User: The target is a 3-hydroxyacyl-CoA dehydrogenase C-terminal domain-containing protein: MKDVDGVISVQDIDLVMSEGLGMRYAFIGPMETIHLNAPEGLEDYLSRYREGMKRVLSSFGPVPEFSGEEAKSINQEMCDLIPSDQDHLSARRQRRDHLLMGLARLKK

The starting design is an 86-residue minibinder: GPSFPEPYELYGQRLAIEIFKLGLRGDEARLRRLLEDVVDEDLVASAILALARRNGRYGTTYAEIRRQPLDTIEGAIAVIERYARP

Co-folded model of the target and the binder:
């Protein structure tokens, strides 16, 4: 799946997680997710989806270097959204922590 | 513990990103091929929710998306295409 890392923005990648998959993971983990995603639970899920899961997992390319021009480009995209000086980073960390506190209260 | 929770998480992330990307591109042929290998309605719904948010539909809920006809390839494609546009 060659287009994941080169075609969509860093915001789009984060959005898939923060507004999609990640919403559920705040409350249940991967094992309960599997168990709930088939009519007869986890074993049923595996029987229905194991071949698809194996195929997708086998399609991953080589491990990237996490350096060089690609890393610089991704870094620039992130800095355009959130400047990397201590003030901006600290403010974003505080926002994250505040939201996590709210989430913890909700889960009580 | 179980030996496959990390592989499942990678599978789900990869599929959600691909559905999201192919939906934005309008690449129906590749969407169809992808969905033929995957029938996990919750992964599809999660990708659609992300599309809705990207396109300014902040009031759309997961429950609303799950009520749509995601159990067929044609239904899933139609819903993906609807939410891939503003």
């Amino acid at each position: 799946m060659k287009d994941v890392d080169g075609v969509i923005s860093v915001q789009d990648i984060d959005l898939v997680m923060s507004e999609g998959l990640g919403m559920r993971y705040a409350f249940i983990g991967p094992m309960e997710t599997i168990h709930l995603n088939a009519p007869e639970g986890l074993e049923d899920y595996l029987s229905r989806y194991r071949e698809g899961m194996k195929r997708v997992l086998s399609s991953f390319g080589p491990v990237p270097e996490f350096s060089g021009e690609e890393a610089k480009s991704i870094n620039q995209e992130m800095c355009d959204l959130i400047p990397s000086d201590q003030d901006h980073l600290s403010a974003r960390r505080q926002r994250r922590d505040h939201l996590l506190m709210g989430l913890a209260r909700l889960k009580k | 513990g179980p030996s496959f929770p990390e592989p499942y998480e990678l599978y789900g992330q990869r599929l959600a990103i691909e559905i999201f990307k192919l939906g934005l591109r309008g690449d129906e042929a590749r969407l169809r091929r992808l969905l033929e290998d995957v029938v996990d309605e919750d992964l599809v719904a999660s990708a659609i929710l992300a599309l809705a948010r990207r396109n300014g539909r902040y009031g759309t809920t997961y429950a609303e998306i799950r009520r749509q006809p995601l159990d067929t390839i044609e239904g899933a494609i139609a819903v993906i295409e609807r939410y891939a546009r503003p």

Where do they meet?

Model: The binder's first and third helices and a loop lie against a mostly helical site. The target offers hydrophobic side chains such as L21, I34, V56 and F60, alongside charged ones such as D12 and E19. All structures and outcomes here are computed, and none has been checked by experiment.

User: What does P7→L do in the binder's first helix?

Model: It is predicted to be very helpful. Proline only grazes target L57, whereas leucine packs against it, and nearby binder E9 gains a hydrogen bond to target Y25. Leucine's longer hydrophobic reach probably suits this spot. This becomes the working design.

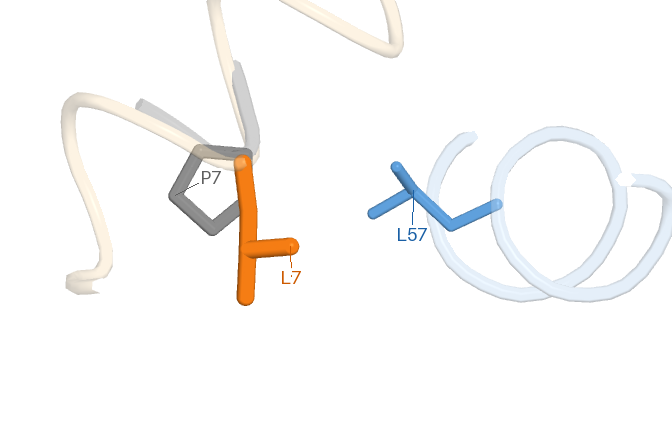
P7→L beside target L57, with the old side chain gray, the new one orange and target residues blue. Throughout, dashed lines are the polar contacts of just the one model drawn; only those that persist from model to model count as bonds in the text.

User: And Y11→L, one turn along?

Model: The prediction is harmful, so tyrosine stays. Both side chains contact target M53, V56 and L57, but leucine may cover that patch less fully than a broad ring. Binder R14 also loses its contact with target V56.

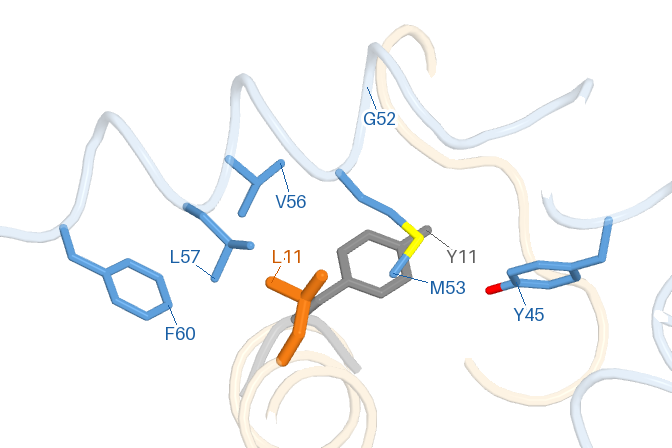
Y11→L with target Y45, G52, M53, V56, L57 and F60.

User: What about L22→Y, later in that helix?

Model: This substitution is predicted to be helpful and joins the working design. Neither residue has a steady contact with the target. Binder R66 gains a hydrogen bond to target N37, but the contacts do not explain how position 22 would cause that.

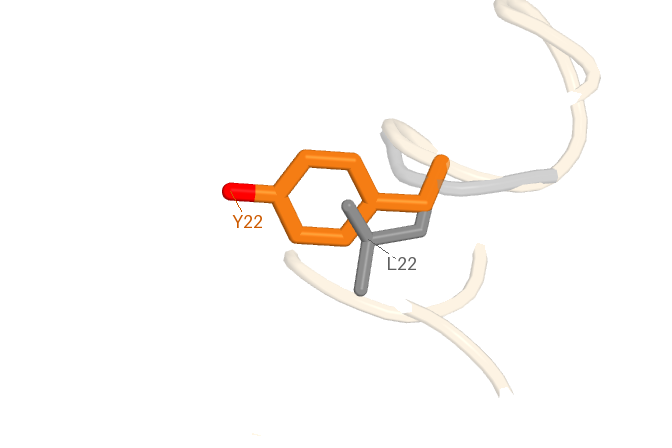
L22→Y, with no target residue near enough to draw.

User: How does E41→P fare in the third helix?

Model: It is predicted to be harmful and is dropped. Glutamate and proline both just brush target Y49, while binder R66 loses its bond to target N37. Proline's constrained backbone might shift neighboring residues.

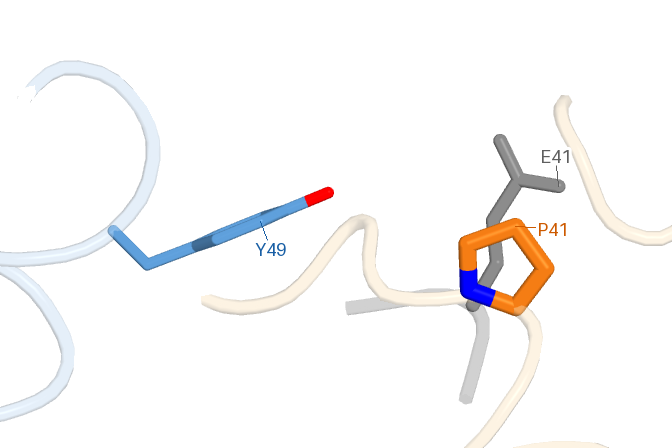
E41→P beside target Y49.

User: And R54→V, farther along the third helix?

Model: That is predicted to be very harmful, so arginine remains. Arginine lies against target D12 and L15 and forms a salt bridge with D12. Valine hardly reaches either, suggesting a cost for losing both charge and length.

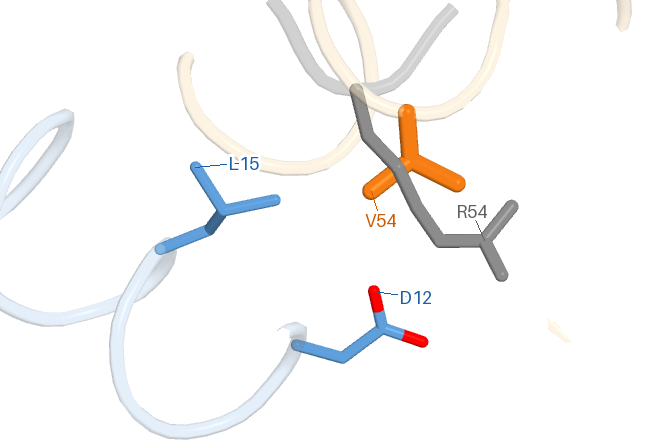
R54→V with target D12 and L15.

User: Back at position 7, what does L7→V do?

Model: The predicted effect is very harmful, and leucine is kept. Valine still contacts target L57, though the bond from binder R66 to target N37 disappears. Being shorter and branched close to the backbone, valine may fit less snugly and support the helix less well, drawbacks that proline could share.

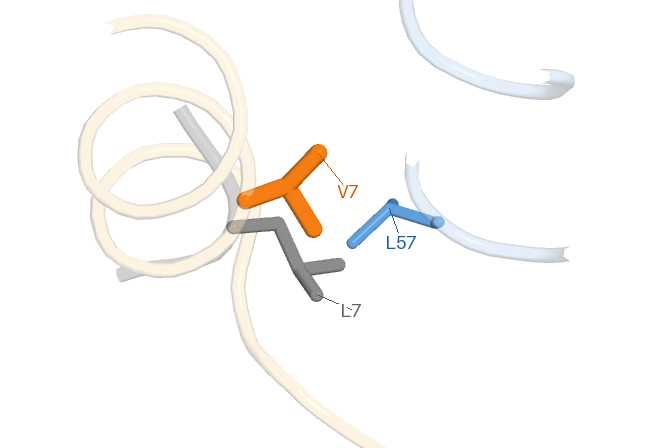
L7→V beside target L57.

User: What about S46→F in the third helix?

Model: It comes out as harmful in the predictions, so serine stays. Serine sits against target L21 and hydrogen-bonds to target R24. Phenylalanine touches target G20, L21 and R24 but cannot make that bond, and binder R66 loses its bond too. The added bulk seems a poor trade for polar pairing.

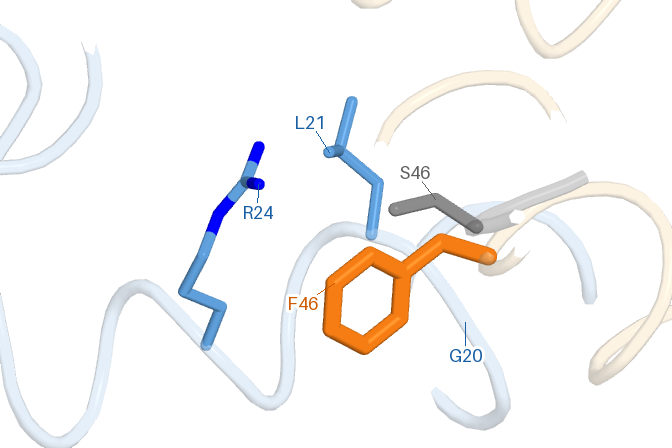
S46→F with target G20, L21 and R24.

User: And Y8→Q in the first helix?

Model: Glutamine is predicted to be harmful and is not carried forward. Tyrosine spans target P30, I34 and Y45, of which glutamine retains only I34. A flexible polar chain probably covers this largely nonpolar surface less well than a ring.

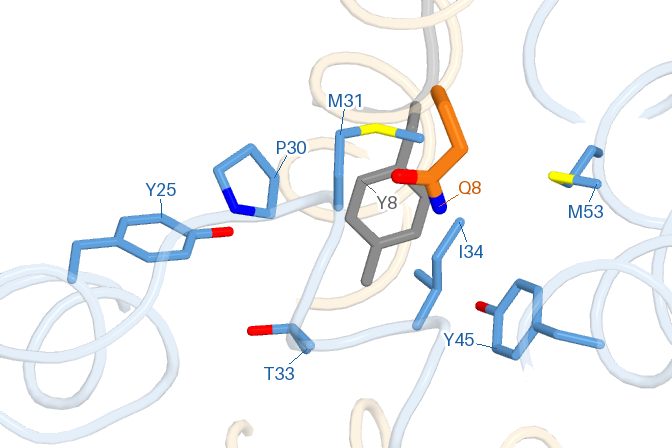
Y8→Q among target residues including P30, I34 and Y45.

User: What happens with G12→S in the same helix?

Model: It is predicted to be helpful, and the working design takes it on. Glycine lightly touches target L21, and serine adds only a faint contact with target Y25. That explains little, though replacing flexible glycine may steady the helix.

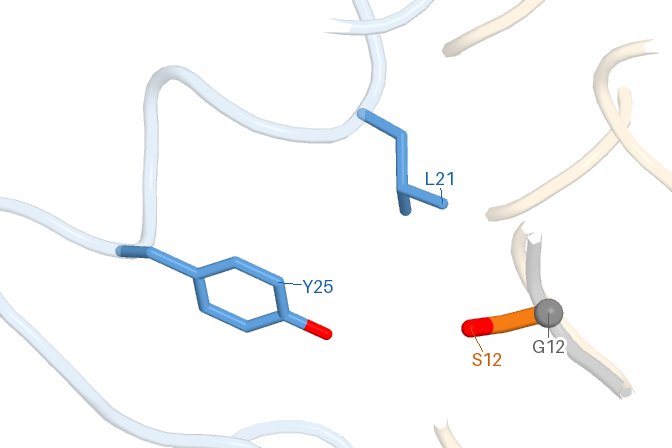
G12→S with target L21 and Y25.

User: How about D40→L, in the loop before the third helix?

Model: This one is predicted to be very harmful, so aspartate stays. Aspartate rests against target Y45 and Y49 and hydrogen-bonds to Y45, whereas leucine merely skims Y49. Binder V38 also loses its packing with that tyrosine, and binder V39 its backbone hydrogen bond to it. Aspartate appears to position the whole loop.

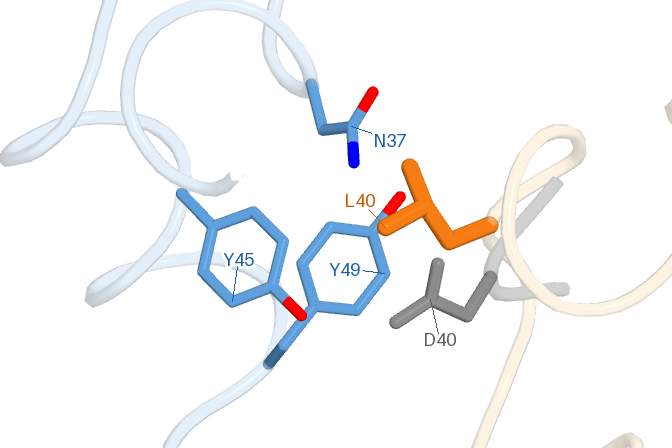
D40→L with target N37, Y45 and Y49.

User: And L10→Y in the first helix?

Model: A harmful result is predicted, and leucine remains. Either residue packs against target F60, so the contacts give no clear cause. The larger, more polar tyrosine may simply fit less well.

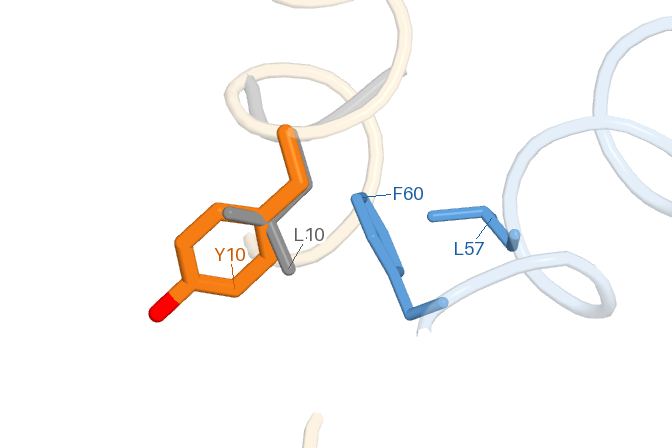
L10→Y with target L57 and F60.

User: What does Y11→L do now that the binder carries Y22 and S12?

Model: It is again predicted to be harmful, leaving the working design unchanged. Leucine keeps tyrosine's contacts with target M53, V56 and L57. As before, binder R14 loses target V56 and binder D40 loses target Y49, so the ring may help seat other parts of the interface.

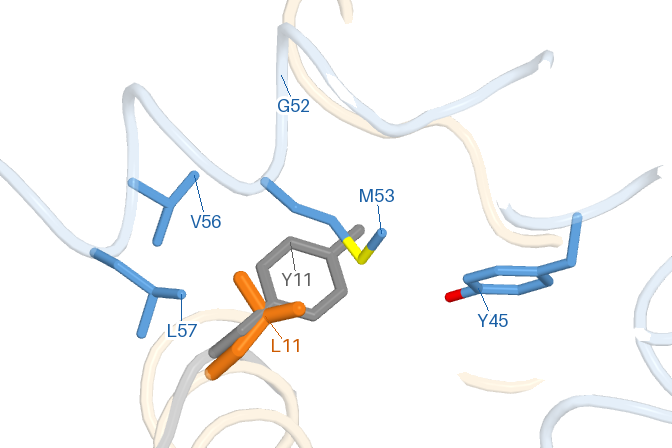
Y11→L with target Y45, G52, M53, V56 and L57.

User: What about R54→L?

Model: Leucine here is predicted to be harmful and is set aside. It preserves arginine's packing with target L15 but loses both the contact and the salt bridge with target D12. Keeping L15 may be why it costs less than valine.

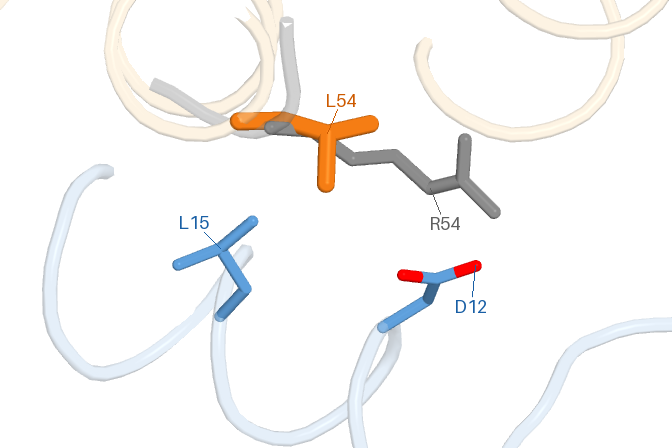
R54→L with target D12 and L15.

User: And R54→K?

Model: It is predicted to be harmless, with no clear gain, so the working design keeps arginine. Lysine reproduces the packing with target D12 and L15 and the salt bridge to D12. Either long, positive side chain seems to serve.

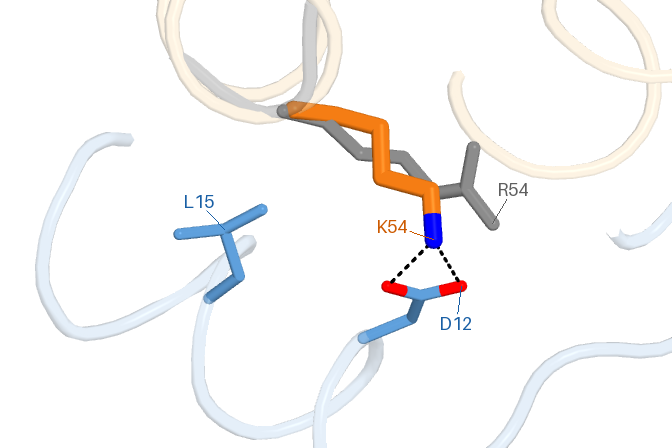
R54→K with target D12 and L15.

User: How does Y11→W fare?

Model: The substitution is predicted to be harmful, and tyrosine stays. Tryptophan retains target M53, V56 and L57 and adds target Y45. However, binder E9 loses its hydrogen bond and packing with target Y25, and binder L49 loses target E19. Taken with leucine, this suggests that tyrosine's size and shape suit the patch.

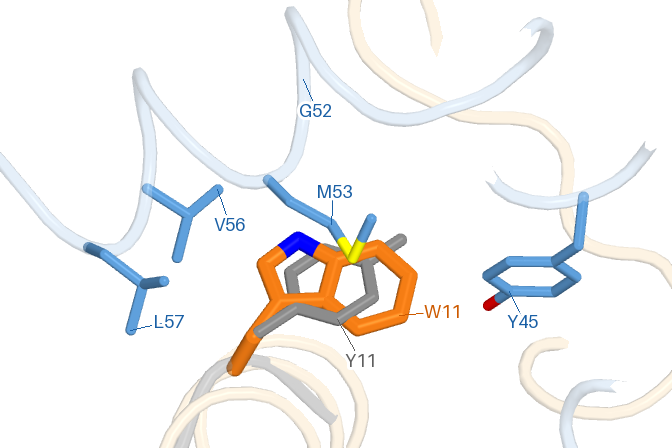
Y11→W with target Y45, G52, M53, V56 and L57.

User: What does S12→A do?

Model: The prediction is harmless, with the design about level, so serine is retained. Alanine keeps the light touch on target L21 and loses the one on target Y25. Serine's advantage over glycine therefore probably does not depend on its hydroxyl.

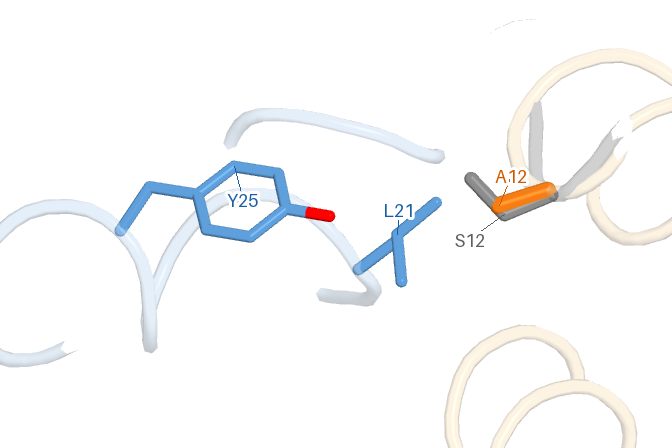
S12→A with target L21 and Y25.

User: And D42→T in the third helix?

Model: It is predicted to be harmful and is not adopted. Aspartate forms a salt bridge with target R24 and both touches and hydrogen-bonds to target N37. Threonine makes only a hydrogen bond to R24, and binder V38 and V39 lose their hold on target Y49. A carboxylate seems better able to engage both partners.

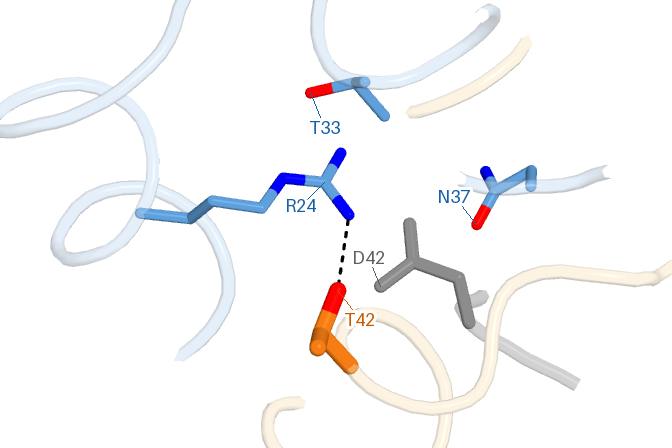
D42→T with target R24, T33 and N37.

User: What about R54→F?

Model: Phenylalanine is predicted to be harmful, so arginine stays. The ring still lies against target D12 and L15 but offers no salt bridge, which points to charge as an important difference. As with valine and leucine, binder L43 also loses contact with target L21.

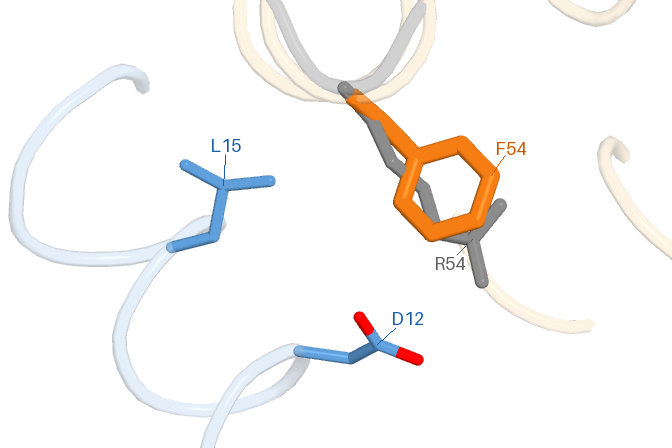
R54→F with target D12 and L15.

User: Which design comes out best overall?

Model: The one carrying P7→L, G12→S and L22→Y. It is predicted to be far better than the start, and its interface is modelled with confidence.

Its sequence is: GPSFPELYELYSQRLAIEIFKYGLRGDEARLRRLLEDVVDEDLVASAILALARRNGRYGTTYAEIRRQPLDTIEGAIAVIERYARP

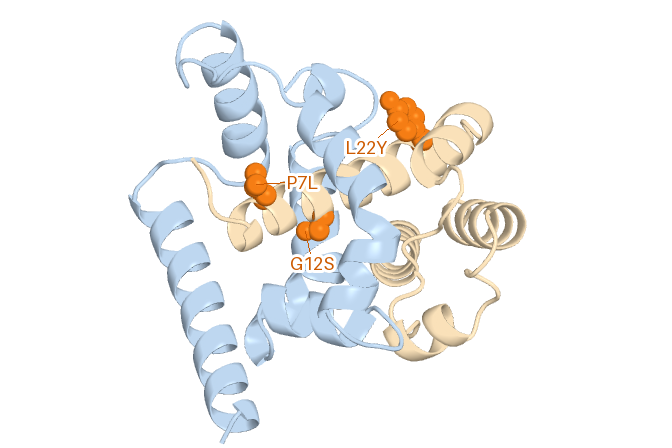
The final complex, with the target pale blue, the binder pale orange and the side chains from P7→L, G12→S and L22→Y as orange spheres.

User: What does this target want from a binder?

Model: Along the binder's first helix, the predictions favor well-fitted hydrophobic and aromatic side chains: leucine at 7 against target L57, tyrosine at 8 across target P30, I34 and Y45, leucine at 10 against target F60, and tyrosine at 11 over target M53, V56 and L57. They also favor serine or alanine at 12 and tyrosine at 22, probably for indirect reasons.

In the loop and third helix, they favor matched polar partners: binder D40 with target Y45, binder D42 with target R24 and N37, binder S46 with target R24, and arginine or lysine at 54 with target D12.

They disfavor trading those polar pairs for hydrophobic contact, removing the charge at 42 or 54, proline at 7 or 41, valine at 7 and glutamine at 8. Extra bulk at 10, 11 or 46 is also predicted to be harmful, even where it touches more of the target.